Designing a minibinder for 6,7-dimethyl-8-ribityllumazine synthase

The target is 6,7-dimethyl-8-ribityllumazine synthase from Ichthyocystis.

Target sequence: MSERNFIRAEVPFDVSDLNLVVGVVTSRFNSDITLPLRDKCVDRLLSRGVSTSCLVHADVPGSLEISYALSLIAARQFPLDVMVAIGCVIRGDTFHFDVVAMQSSSSIYRVQEAQGVPVVNGILTTDNFQQASDRISRGDDFADCAIEMAFLRRFFSS

Starting binder: MVDPKELLELLQRPDVYAVIMKYVKKEGKKVLFRFYFLDKDGNVVEKVEAELSYSELFDVFKKALQ

The predicted pose of the binder on its target:
């Protein structure tokens, strides 16, 4: 028996037949950003072989409500391999932006810890609408991150 | 090319410190992986290919990590 093993696993591009179950929670606030961002993420998941029947969707009013919906999915959905939070918080004139940005992200990591299911933080936090619009393509990155975390979890949870 | 039992034996070798798994291709339910087995100094001590379903892959690694 070796003293220590490192595993460096390249995640296959085609994850069809892995039957990954992915939860996706989308905030409706700033929907001009969050809906295309969600669509980009979902399209990437599908293109890599995740089945539409294995996606569990919820929509919530704003970024502060994402974590509760995540916890509901994790409590009820079996199996569940990974979740993705999709949101957009754009800076305004007041301290409110900082409160929403910090609390929405913090609460997501608390759900991940409490439920033992990885959560990809796809909540954009930007200074203006154009910055958020320019980052819609990051939906691909969120999908790829979700697949990698799900794959990693299967190595160590089975 | 090695089968799942041979792959497990390689993973359990005392001189193996690290494993690098590369994805090569997927045809139907079988996935071709290339594995590099490294010692504690980072030298490749074995290089093999295995054609596995995802079920077989995770079963092998589950057994190896027990």
């Amino acid at each position: 028996m070796s003293e220590r093993n490192f595993i460096r696993a390249e995640v296959p591009f085609d994850v069809s037949d892995l039957n990954l179950v992915v939860g996706v929670v989308t905030s409706r606030f700033n929907s001009d950003i969050t809906l295309p961002l969600r669509d980009k993420c979902v399209d990437r998941l599908l293109s890599r072989g995740v089945s539409t029947s294995c996606l569990v969707h919820a929509d919530v009013p704003g970024s502060l409500e994402i974590s509760y919906a995540l916890s509901l999915i994790a409590a009820r959905q079996f199996p569940l391999d990974v979740m993705v939070a999709i949101g957009c918080v754009i800076r305004g004139d007041t301290f409110h932006f900082d409160v929403v940005a910090m609390q929405s992200s913090s609460s997501i990591y608390r759900v991940q810890e409490a439920q033992g299911v990885p959560v990809v933080n796809g909540i954009l936090t930007t200074d203006n609408f154009q910055q958020a619009s320019d980052r819609i393509s990051r939906g691909d990155d969120f999908a790829d991150c979700a697949i990698e975390m799900a794959f990693l979890r299967r190595f160590f949870s089975s | 090319m090695v089968d799942p039992k041979e792959l497990l034996e390689l993973l359990q070798r005392p001189d193996v410190y690290a494993v690098i798994m590369k994805y090569v291709k997927k045809e139907g339910k079988k996935v071709l992986f290339r594995f590099y087995f490294l010692d504690k100094d980072g030298n490749v001590v074995e290089k093999v290919e295995a054609e596995l379903s995802y079920s077989e892959l995770f079963d092998v690694f589950k057994k190896a990590l027990q």

All structures and binding changes here are computed predictions, not laboratory measurements.

Round 1. Is the I20V, K26F variant predicted to bind more or less avidly than the starting binder, our first template?

Result: Far less avidly, with no reliable placement on the target. Binder K26 had touched target D14, hydrogen-bonded to S16 and formed a salt bridge with D17. Phenylalanine probably suits this polar patch poorly, though I20V may contribute.

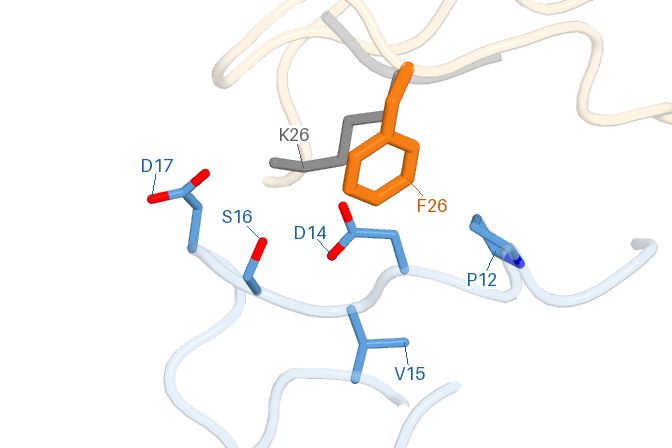
K26F overlaid on the template's pose near target D14, S16 and D17, with the old side chain gray, the new orange and target residues blue. Here and below, any dashes link polar atoms that lie close in one sampled model; the text goes by what most predictions agree on, which may be fewer bonds.

Round 2. Is P14L with L65M a predicted improvement?

Result: No, roughly equal, so the template stays. Binder position 14 makes no lasting contact either way, while position 65 trades one hydrophobic partner, target I7, for another, F156.

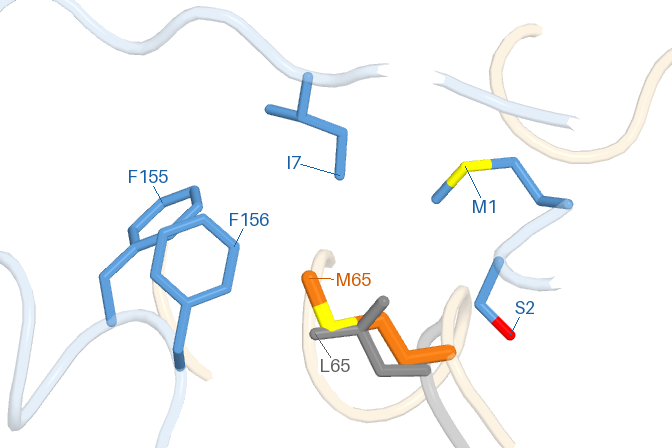
L65M near target I7, F155 and F156.

Round 3. Which is predicted to bind more tightly, the Y17N, A18Q variant or the template?

Result: Neither, and the template stays. Binder position 17 stops packing against target F6 but keeps their backbone hydrogen bond, which needs no particular side chain. Binder Q18 touches F6 as alanine did.

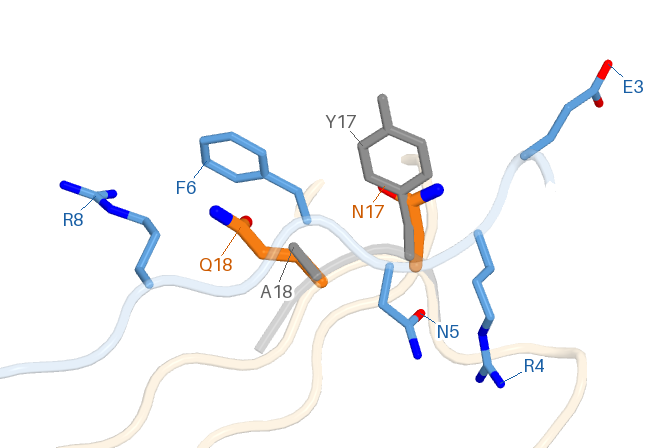
Y17N and A18Q near target R4, F6 and R8.

Round 4. Is predicted binding worse after F58E and F61H?

Result: Yes, far worse, and no convincing complex forms. Binder F58 had nestled among target L18, F151, R154 and F155, and binder F61 against target I7 and F155. Charged or polar replacements probably fit this largely greasy surface badly.

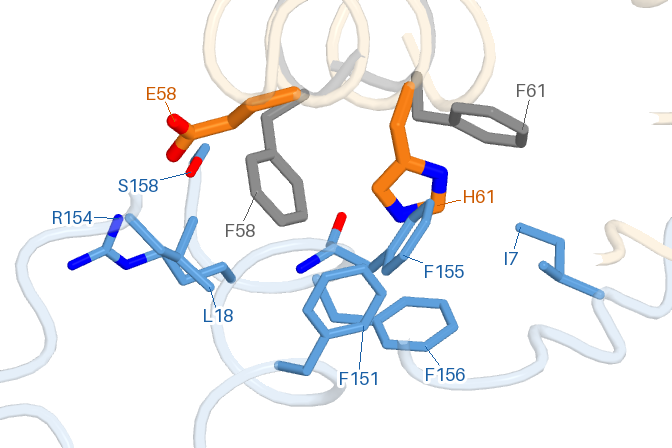
F58E and F61H overlaid on the template's pose near target I7, L18, F151 and F155.

Round 5. What is the computed verdict on A18E with K62R?

Result: Beneficial, and both edits enter the template. Binder E18 keeps its contact with target F6 and adds a salt bridge to target R8, which binder I20 now also touches. Binder R62 meets target S158 as lysine did. The new charge pair may explain the gain, but it is not tested alone.

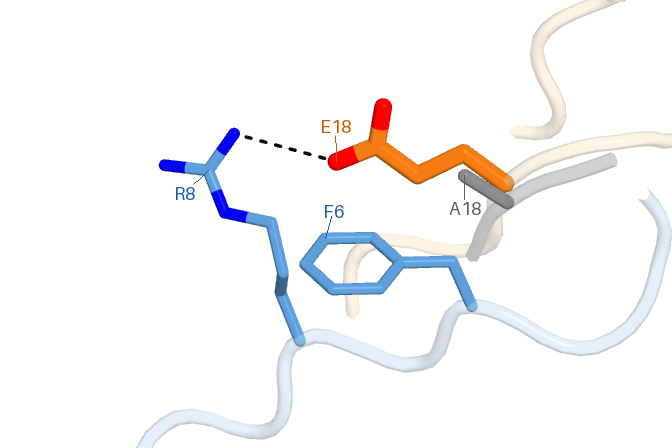
A18E near target F6 and R8.

Round 6. Is R13N with Y23F a predicted upgrade?

Result: No, a downgrade. Binder position 23, on the first strand, keeps its backbone bond to target E10 and its contact with P12, but stops packing against E10 and F13. That loss may matter, although the loop edit R13N could act indirectly.

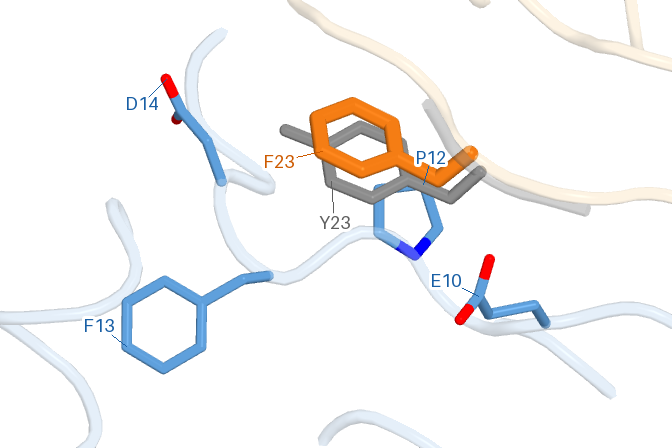
Y23F near target E10, P12 and F13.

Round 7. Is the L11A, K22I variant expected to bind more or less avidly than the template?

Result: Less avidly. Binder K22 had rested against target E10, which isoleucine only grazes, so losing a positive charge there may hurt. Binder L11 had no stable target contact, but shrinking it could loosen the fold.

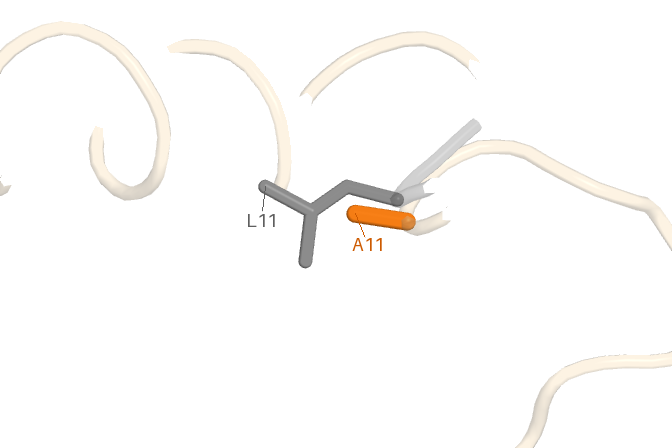
L11A, with no target residue close enough to show.

Round 8. Is Y23F with Y54F a predicted improvement?

Result: No, a large step backward. Binder position 54, on the second helix, touches more target residues but loses its hydrogen bond to the backbone of target D14. Binder F23 again loses target F13. The Y54 hydroxyl seems valuable, though its effect is not isolated.

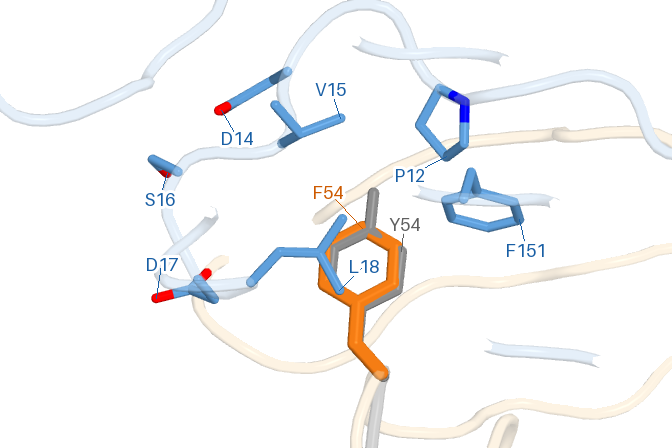
Y54F near target P12, D14, V15 and L18.

Round 9. Which is predicted to bind more tightly, the Y23F, F33Y variant or the template?

Result: The variant, which becomes the template. Binder Y33, on the second strand, stays against target P12 and adds a hydrogen bond to the backbone of E10. Binder K22 and K26 gain salt bridges to target E10 and D14, although K26 loses its bond to target S16. Since both earlier Y23F variants fared worse, the new hydroxyl is the likelier cause.

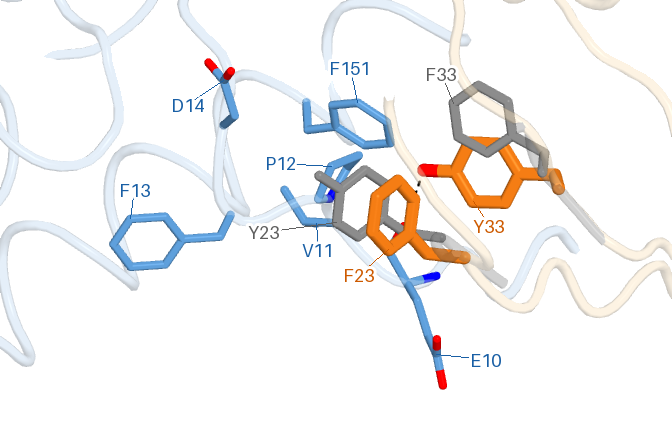
Y23F and F33Y near target E10, P12 and F13.

Round 10. Is predicted binding worse after I20T and F61A?

Result: Yes, far worse. Binder A61 still touches target F155 but no longer reaches I7, and binder T20 only brushes target R8. Neighbouring strand contacts also disappear, suggesting that the smaller side chains loosen the fit.

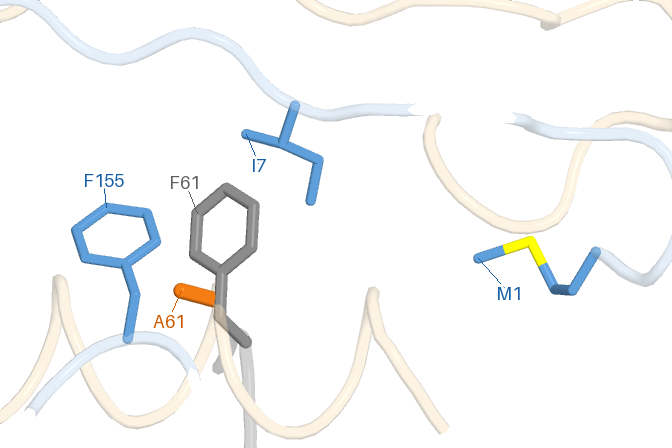
F61A near target I7 and F155.

Round 11. What is the computed verdict on Q12S with Y33R?

Result: Strongly detrimental. Binder R33 loses the bond to target E10 and most of the contact with P12. A flexible, charged chain probably cannot replace a ring lying against proline. Binder Q12 had only a glancing contact to lose.

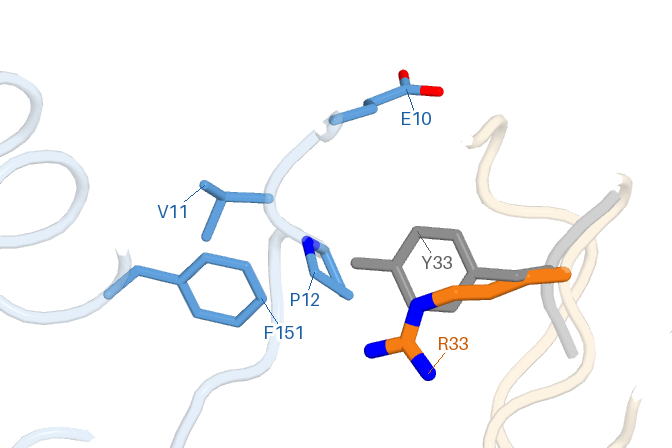
Y33R near target E10, P12 and F151.

Round 12. Is E18G with I20V a predicted upgrade?

Result: No, more of a sidegrade, so the template stays. The salt bridge to target R8 vanishes, while binder R62 gains a bond to the backbone of target R154. The bridge therefore looks dispensable, and tolerance of I20V here points to K26F as the trouble in round 1.

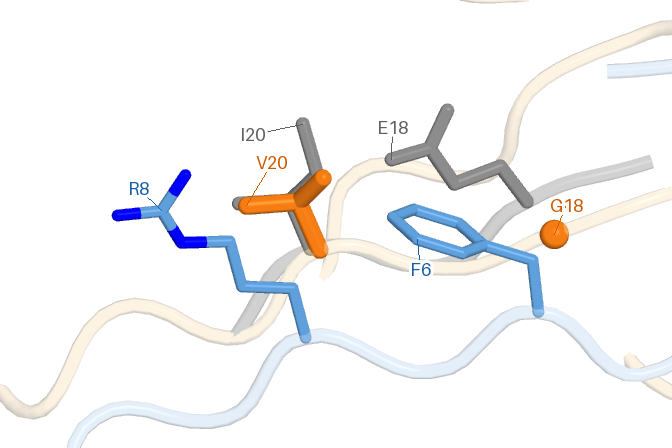
E18G and I20V near target F6 and R8.

Round 13. Is the Y54E, F61L variant expected to bind more or less avidly than the template?

Result: Far less avidly, with no dependable bound arrangement. Binder Y54 had covered target P12, V15, L18 and F151 and touched D17. Glutamate would put a negative charge among hydrophobic and acidic neighbours, and binder L61 may fill less space beside target I7.

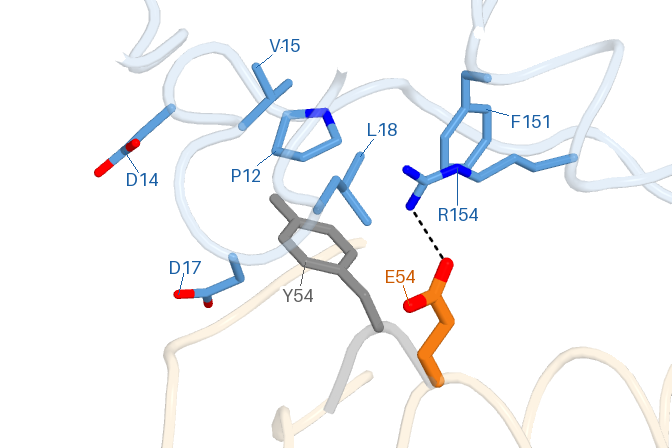
Y54E near target P12, D14, D17 and L18.

Round 14. Is M21D with L65M a predicted improvement?

Result: No, a large step backward, leaving the binder's placement uncertain. Binder M21 had made backbone bonds with target R8 and E10 while lying against A9 and F155. L65M was tolerated in round 2, so burying aspartate is the likelier problem.

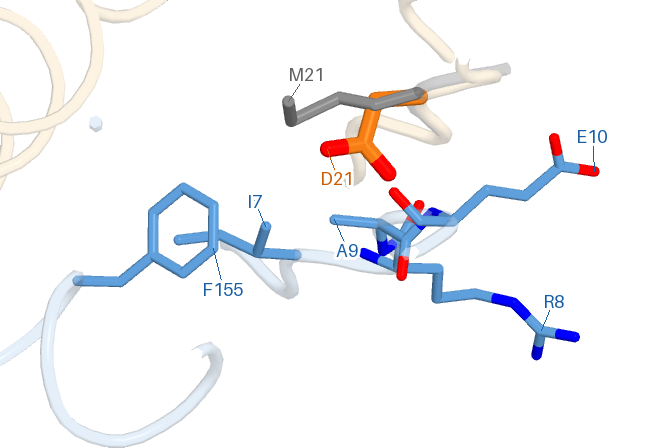
M21D overlaid on the template's pose near target A9 and F155.

Round 15. Which is predicted to bind more tightly, the L11I, Y33D variant or the template?

Result: The template, by far; the variant finds no trustworthy fit. Aspartate lacks the ring and reach with which binder Y33 engaged target P12 and E10. That probably outweighs the mild change at binder L11, which only skimmed target M1 and N5.

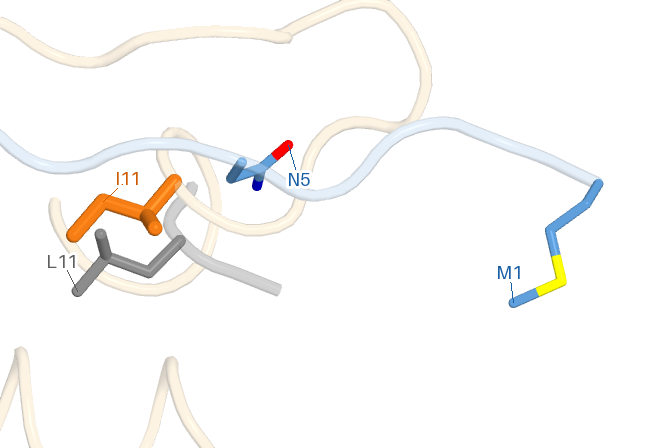
L11I near target M1 and N5.

Round 16. Is predicted binding worse after V16Q and M21Y?

Result: Yes, far worse. Binder Y21 keeps target A9 and E10 but loses F155 and the backbone bond to R8. A bulky ring may pry the paired strands apart. Binder position 16 makes only marginal contact either way.

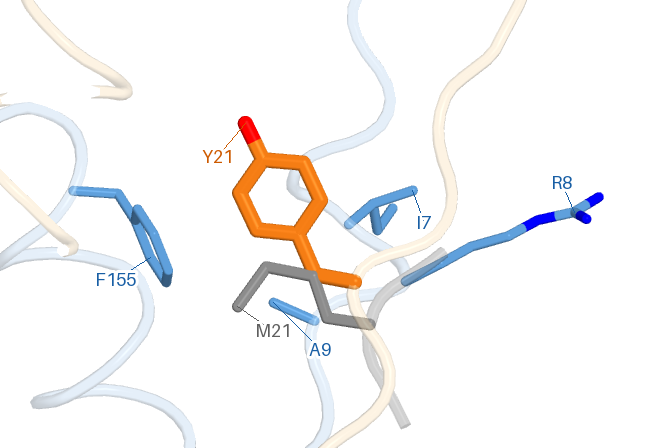
M21Y near target R8, A9 and F155.

Round 17. What is the computed verdict on Y17D with R62Q?

Result: Beneficial, and both edits are kept. Binder Q62 gives up target S158 but hydrogen-bonds to the backbone of R154. Binder D17 loses target N5 and F6 yet stays against R4, whose positive charge may suit it. Given these losses, the contacts do not fully explain the gain.

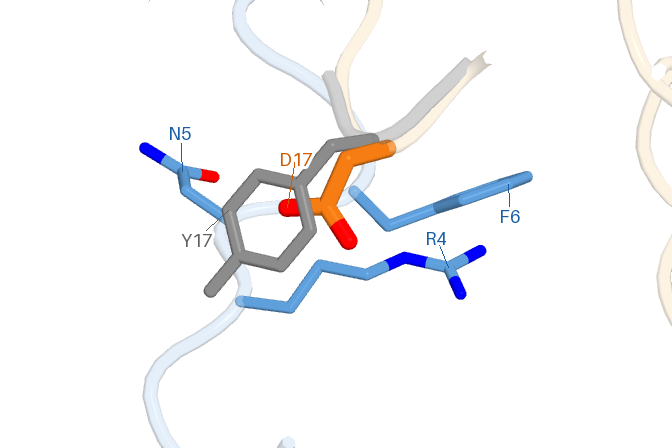
Y17D near target R4, N5 and F6.

The best design carries Y17D, A18E, Y23F, F33Y and K62Q, and is predicted to bind far better than the start.

Final binder: MVDPKELLELLQRPDVDEVIMKFVKKEGKKVLYRFYFLDKDGNVVEKVEAELSYSELFDVFQKALQ

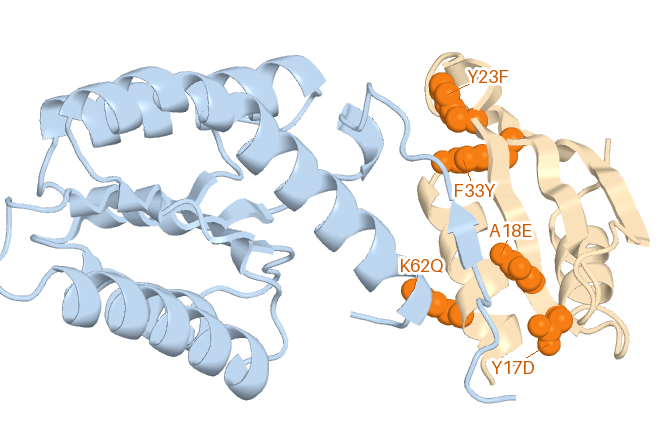
The final complex, with the target pale blue, the binder pale orange and side chains that differ from the start as orange spheres.

The predictions favor a binder strand that pairs with target F6, R8 and E10 through the backbones of binder V19, M21 and F23. Position 21 appears to need a flexible hydrophobic side chain, while lysines at 22 and 26 complement target E10, D14 and D17. Tyrosines suit binder positions 33 and 54, where each packs against target P12 and bonds to the target's backbone. Phenylalanines at binder positions 58 and 61 cover the hydrophobic surface around target I7, L18, F151 and F155.

Binder positions 17, 18, 62 and 65 allow more variety, with D17 and Q62 favored together. Because edits came in pairs, the warnings are inferences: avoid charge at 21, 33, 54 and 58, a bulky ring at 21, smaller side chains at 61, and hydrophobic replacements for the lysines at 22 and 26.